# Mutations in a minibinder against a DUF3883 domain-containing protein

The target was a DUF3883 domain-containing protein from Betaproteobacteria.

Target sequence: MANAEVEARAIELVVQYEMTRLGLDTSERIRRMPRGDGYDLESADGRKIEVKGTEGTAVNTGFRLNTSQEISFVEGGGYVYRVVDVFGTPALHIFNGSQLKLYKSQWASVSAPAELLSSPIQLT

Starting binder sequence: SREELERRLERFRDMPYNLFFVMFELYVEDGKIDHFLDDFSKLIARLFSHRFKDASEEEVSYAKKAFKELMEELYPEGRKLIEEYRRRKAQ

The two are predicted to dock like this:
Amino acid sequence: MANAEVEARAIELVVQYEMTRLGLDTSERIRRMPRGDGYDLESADGRKIEVKGTEGTAVNTGFRLNTSQEISFVEGGGYVYRVVDVFGTPALHIFNGSQLKLYKSQWASVSAPAELLSSPIQLT
Amino acid sequence: SREELERRLERFRDMPYNLFFVMFELYVEDGKIDHFLDDFSKLIARLFSHRFKDASEEEVSYAKKAFKELMEELYPEGRKLIEEYRRRKAQ
């Protein structure tokens, strides 16, 4: 379970990245979603993003989807932004949900095919 | 150079404000509001320390002064937010 510090830093990093990607001067057009929607952010171009952060540097450690809303979001092809090393030199991987493998029970563990992991976007 | 220091600090200026509000909301959601200011100040110090780990003594001194000024601005805002939250919960 990621703690609130990790989650907050990852979200902050993704907001900064989206501002750069879309040429925004402020974060005003990037909306933080309420808990229960299945994703964390709606970017200024309408992209819906689930953010998964970690202190760890290994991208292949996987992550969890803990609610049916998150699982449905990812299965529906929603974007997942994986941010590693959030307190150090952060790196970002962007996935469409269709690129991810879900291993379901009462929650889902997730992995990405190895070929998608070779080209992280360096943050900062 | 002084210009480089100012540029490095400017790029770091908006991050603490954005992180502040996201982290506050998550701390409210997790029921950890009593720990927010301490945890936030430690986290910002950690990020500043990492950002300037290879810096000269002069650069570190400048960064520490900027951090102190930033926290002096954000601590009162954090106390107001916590008091407002607690007041609403008591109603």

All structures and outcomes below were computed, and none was tested experimentally.

## Round 1: L19K and L26V

Mutating L to K at position 19 and L to V at position 26 gave a binder predicted to bind much more weakly than the starting design, which remained the incumbent. In the binder's first helix, L19 had rested against target A8, R9 and E12, and L26 against target E7 and A8. The variant could not be placed reliably. Either a partly buried charge or the shorter reach of valine could have spoiled this packing.

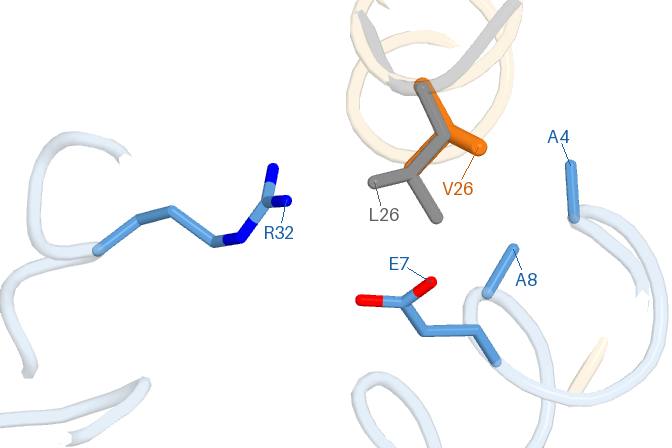
L26V laid onto the earlier pose beside target A4, E7, A8 and R32, with the old side chain gray, the new one orange and target residues blue. The close-ups each come from a single predicted structure, whose polar contacts are dashed; the text counts only contacts that most of the models share.

## Round 2: V22K and L43F

With V to K at position 22 and L to F at position 43, predicted binding was far weaker. Binder V22 had covered target A8 and I11, while L43, in the binder's second helix, had met target F87. No dependable pose emerged. Lysine plausibly suited the nonpolar patch poorly, although the bulkier phenylalanine may also have interfered.

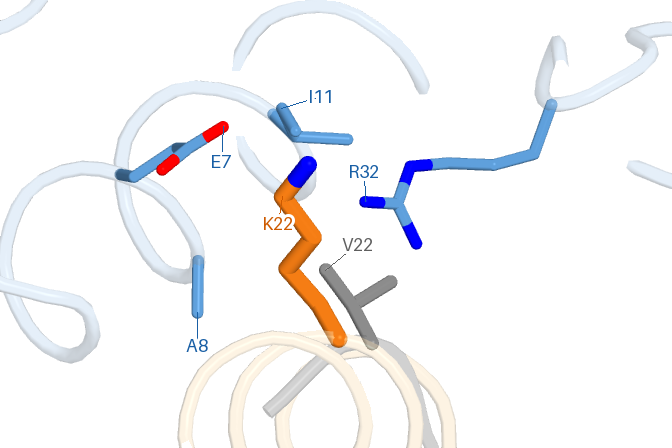
V22K laid onto the earlier pose, with target E7, A8, I11 and R32.

## Round 3: M23L and E29D

The variant carrying M to L at position 23 and E to D at position 29 was predicted to bind more weakly. Binder L23 touched target A4 and E5 in addition to A8, and binder L26 also reached A4. Binder D29 preserved the salt bridge to target R35. The contacts broadened, so they offered no clear explanation for the loss.

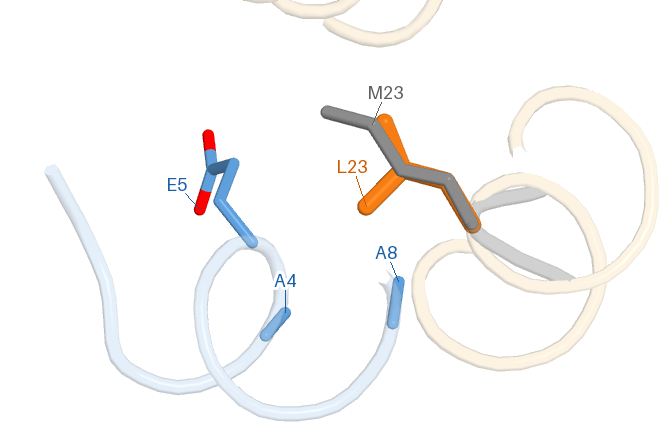
M23L with target A4, E5 and A8.

## Round 4: L43S

Changing L to S at position 43 produced a design predicted to bind more tightly, and it became the incumbent. Serine still touched target F87. Binder D39 now packed against target E5 and binder H50 hydrogen-bonded to target T89, although binder D30 approached the similarly charged target E7. The smaller side chain may have let the second helix settle more comfortably.

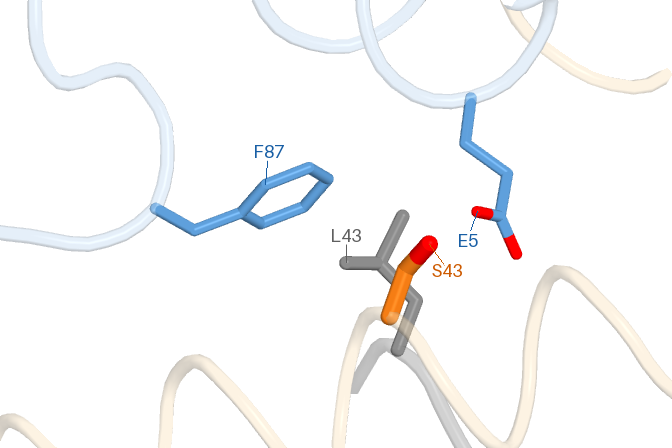
L43S with target E5 and F87.

## Round 5: M15V

The mutation M to V at position 15 left predicted binding about the same and was not kept. In the incumbent, M15 only grazed target R9 and E12, as did the valine. Binder N18 gained contact with target E12 without evident benefit, and position 15 appeared to be peripheral.

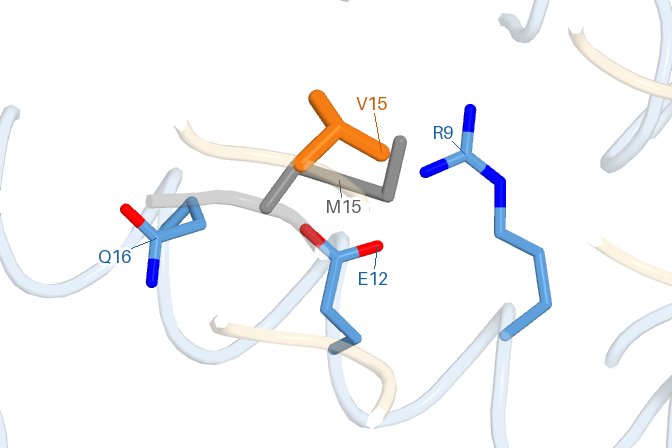
M15V with target R9, E12 and Q16.

## Round 6: M15Y and L47M

Combining M to Y at position 15 with L to M at position 47 weakened predicted binding greatly. The tyrosine made no lasting contact, while binder M47 lay against target R9 and F87 as leucine had. Binder H50 lost its hydrogen bond to the backbone of target G88. This suggested a disturbance of the second helix, but neither mutation could be singled out.

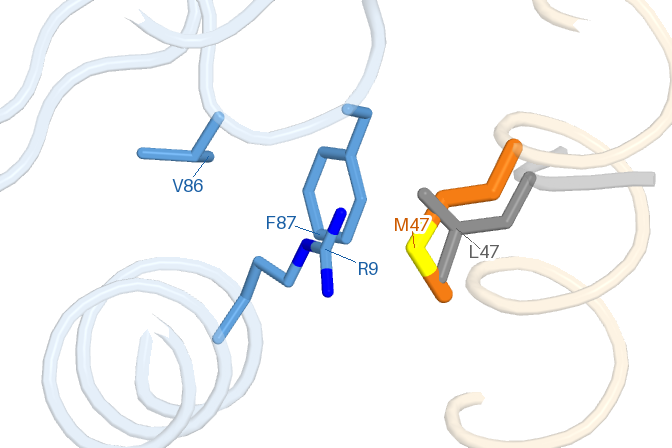
L47M with target R9, V86 and F87.

## Round 7: E25L

With only E to L at position 25, the binder was predicted to bind much more weakly. Its E25 had formed a salt bridge with target R32, which leucine cannot do, and the variant had no reliable placement. This single mutation pointed to the charge pair as an important anchor for the first helix.

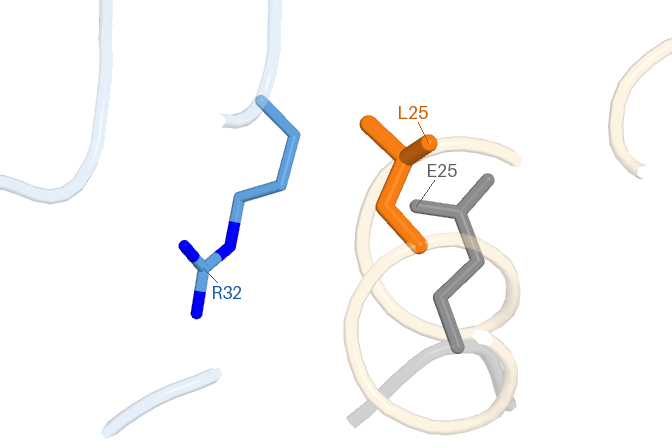
E25L with target R32.

## Round 8: D30A and L47Y

Much weaker binding was predicted for D to A at position 30 together with L to Y at position 47. Binder D30 had paired with target R35 despite lying near target E7, and binder L47 had packed against target R9 and F87. The new pose was uncertain. The lost salt bridge, crowding by the aromatic ring, or both may have been responsible.

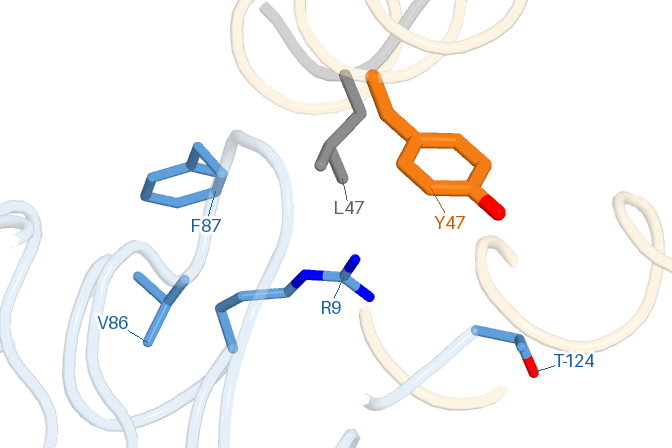
L47Y with target R9, V86, F87 and T124.

## Round 9: L19Q and E29F

The mutations L to Q at position 19 and E to F at position 29 sharply reduced predicted binding. One put a polar amide where leucine had covered target A8, R9 and E12. The other removed a carboxylate that bridged to target R32 and R35 in the incumbent. Either loss could explain why no trustworthy pose was found.

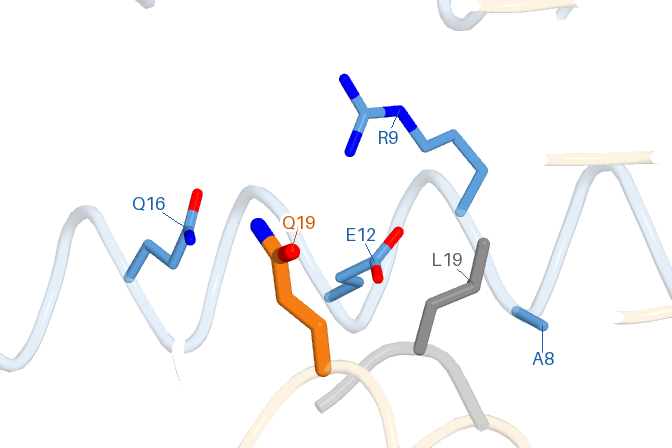
L19Q with target A8, R9, E12 and Q16.

## Round 10: H50Q

After H to Q at position 50, the binder was predicted to bind about as tightly as the incumbent, which was retained. Glutamine stayed against target G88 but lacked histidine's hydrogen bonds to that residue's backbone and to target T89. Those bonds therefore seemed dispensable, making the bond lost in round 6 unlikely to account for that result alone.

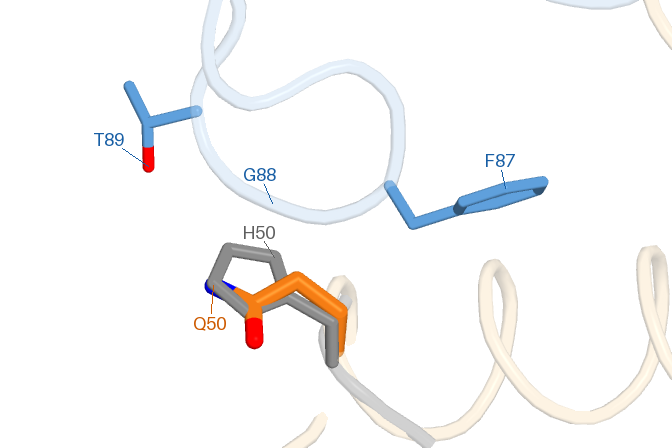
H50Q with target F87, G88 and T89.

## Round 11: L19I and E25D

A design with L to I at position 19 and E to D at position 25 was predicted to bind far more weakly. It had no dependable pose, although both mutations conserved side-chain character. Isoleucine branches nearer the backbone and may have fitted poorly over target A8, R9 and E12, while the shorter aspartate may have failed to reach target R32.

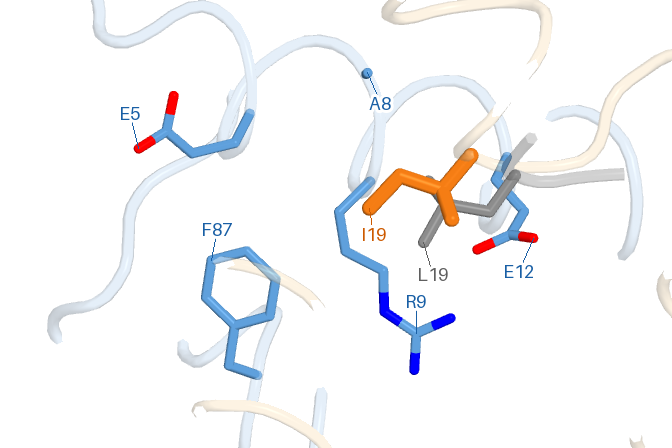
L19I with target E5, A8, R9, E12 and F87.

## Round 12: E25N and L26A

Predicted binding fell steeply with E to N at position 25 and L to A at position 26. The incumbent's L26 lay among target E7, A8, I11 and R32, next to the salt bridge made by binder E25. The variant could not be positioned with confidence, probably because it gave up both charge and nonpolar bulk in one small area.

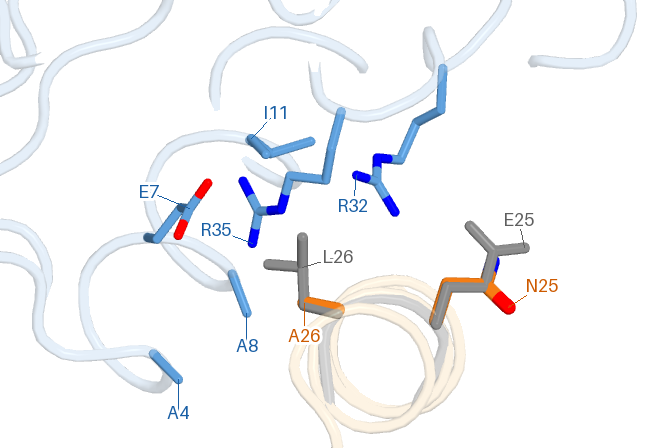
L26A and E25N laid onto the earlier pose, with target E7, A8, I11 and R32.

## Round 13: L19M

The single mutation L to M at position 19 gave a binder predicted to bind much more weakly. Methionine retained contact with target A8, R9 and E12, reached target F87 and added a backbone hydrogen bond to E12. Binder Y27 also hydrogen-bonded to target E5, and binder D30 no longer lay close to target E7. These seemingly helpful changes did not explain the outcome, which suggested a specific preference for leucine's shape.

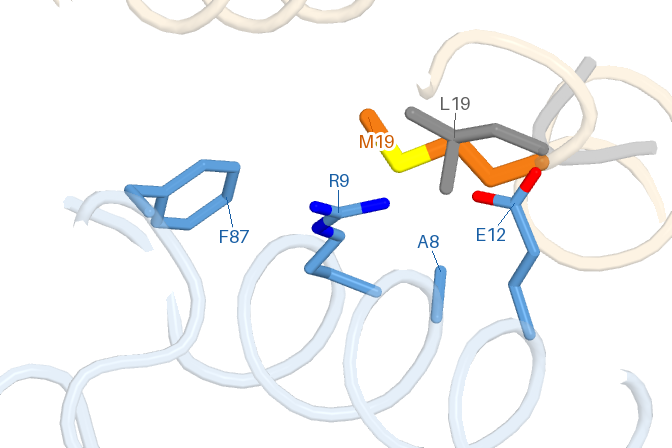
L19M with target A8, R9, E12 and F87.

## Round 14: M23L and H50L

Pairing M to L at position 23 with H to L at position 50 led to far weaker predicted binding. The binder adopted a different pose: its residue 23 moved from target E5 and A8 to M1 and A4, and its residue 50 from target G88 and T89 to F87. Leucine at position 23 had also accompanied the loss in round 3, but neither round isolated it.

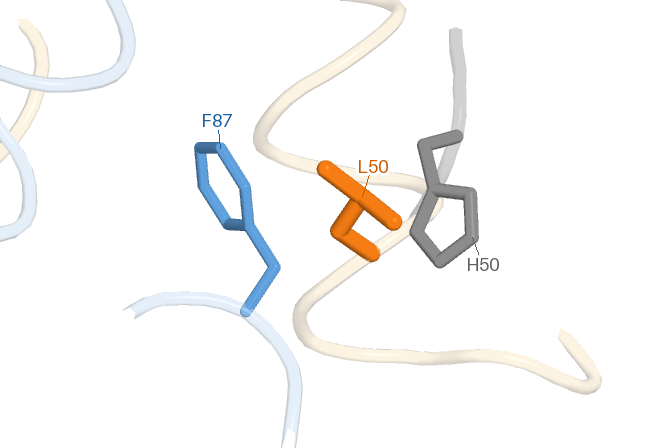
H50L beside target F87, with the old binder laid onto the new pose.

## Round 15: D39S and L47I

With D to S at position 39 and L to I at position 47, the design was predicted to bind more tightly, and both mutations joined S43 in the incumbent. Binder D39 had held a negative charge beside target E5, whereas serine hydrogen-bonded to it. Binder I47 maintained the packing against target R9 and F87. Relief of repulsion was a plausible cause, though isoleucine may have contributed.

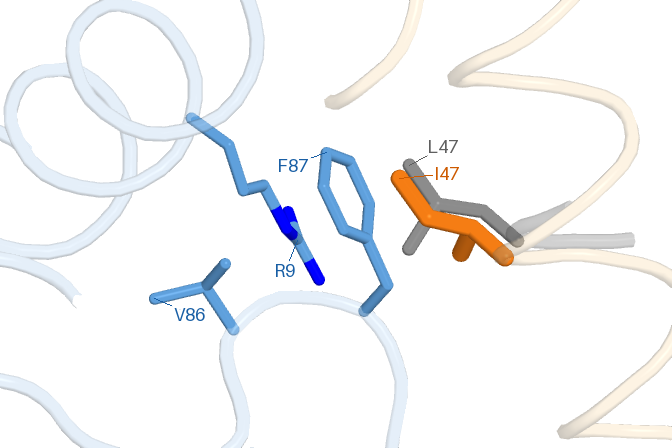
L47I with target R9, V86 and F87.

## Round 16: I47R and H50S

Introducing I to R at position 47 and H to S at position 50 made predicted binding much weaker. Binder I47 had rested on target R9 and F87, and binder H50 on target G88, but the variant's placement was unresolved. Arginine may have been repelled by target R9, and serine may have been too small to maintain the packing.

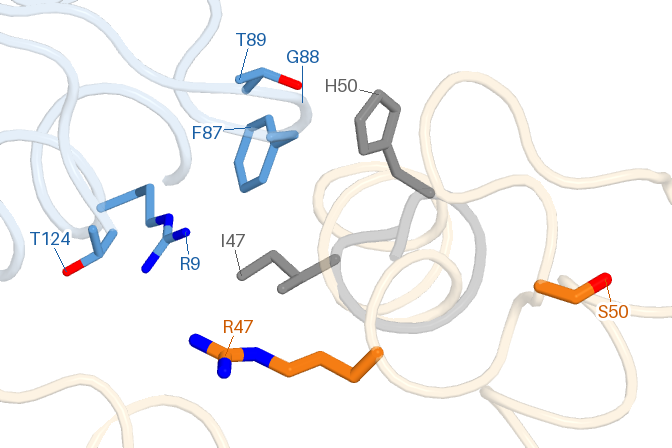
I47R and H50S laid onto the earlier pose, with target R9, F87, G88 and T89.

## Round 17: P16A and K42R

Tighter binding was predicted for P to A at position 16 with K to R at position 42, and this variant became the incumbent. Neither original residue had engaged the target steadily, but binder R42 formed a salt bridge with target E5. Binder S43 also hydrogen-bonded to E5 and binder N18 met target E12, while binder R51 came near the positive target R9. Arginine's reach may have helped. So might alanine, which made no lasting contact but generally favors helices.

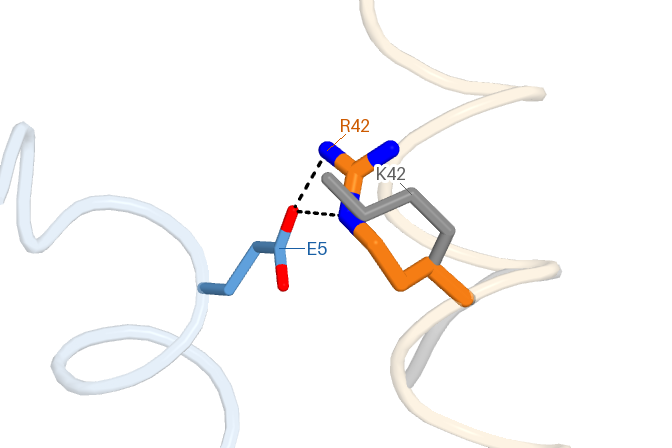
K42R with target E5.

## Round 18: L19R and K32E

The binder bearing L to R at position 19 and K to E at position 32 was predicted to bind far more weakly. Its R19 paired with target E12 and reached Q16 and the T124 backbone, but lay near the positive target R9. Binder E32 bridged to target R32, whereas the lysine had only brushed target A4. The pose shifted, and binder V22 left target A8 and I11. The new salt bridges apparently could not compensate for the displaced packing.

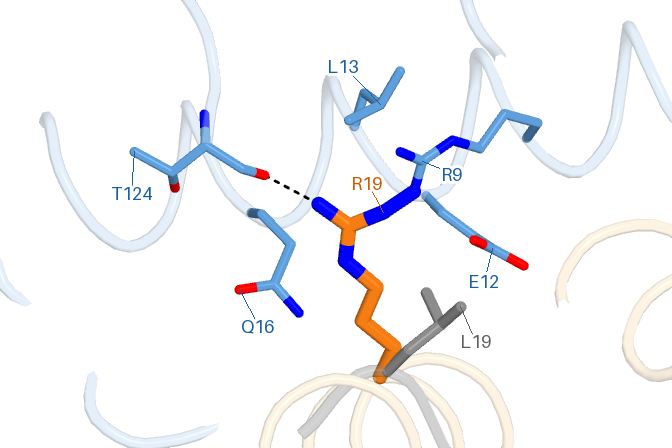
L19R with target R9, E12, Q16 and T124, the old binder laid onto the new pose.

## The final design

The incumbent from round 17 was the best design and was predicted to bind much more tightly than the start. It carried P to A at position 16, D to S at 39, K to R at 42, L to S at 43 and L to I at 47.

Final binder sequence: SREELERRLERFRDMAYNLFFVMFELYVEDGKIDHFLDSFSRSIARIFSHRFKDASEEEVSYAKKAFKELMEELYPEGRKLIEEYRRRKAQ

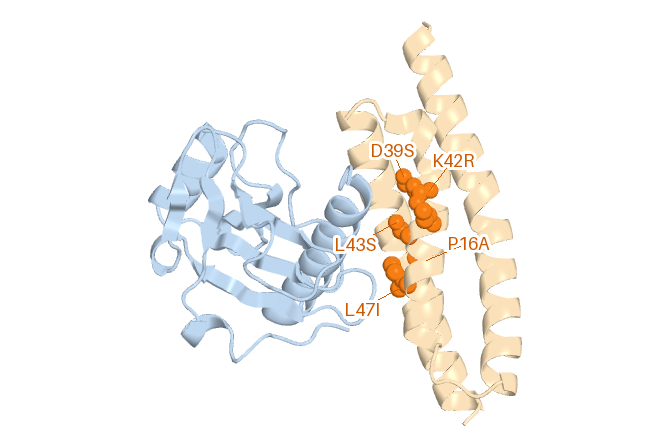
The final complex, with the target pale blue, the binder pale orange and side chains that differ from the start as orange spheres.

## What the predictions favored

On the binder's first helix, the predictions favored a nonpolar strip of L19, V22, M23 and L26 around target A8 and I11. Beside it, acidic binder residues E25, E29 and D30 met target R32 and R35. Single mutations supported leucine at position 19 and glutamate at 25 most directly; evidence for the others came from pairs.

On the second helix, they favored isoleucine or leucine at position 47 against target R9 and F87, with the unmutated binder R46 bridging to target E55. Around target E5, the preferred binder residues were small hydrogen-bond donors at 39 and 43 and arginine at 42. Valine at 15 and glutamine at 50 were tolerated.

The changes to avoid were replacing binder L19, even conservatively, putting charge into the nonpolar contacts, shortening or neutralizing the acids facing target R32 and R35, and probably placing an acid beside target E5.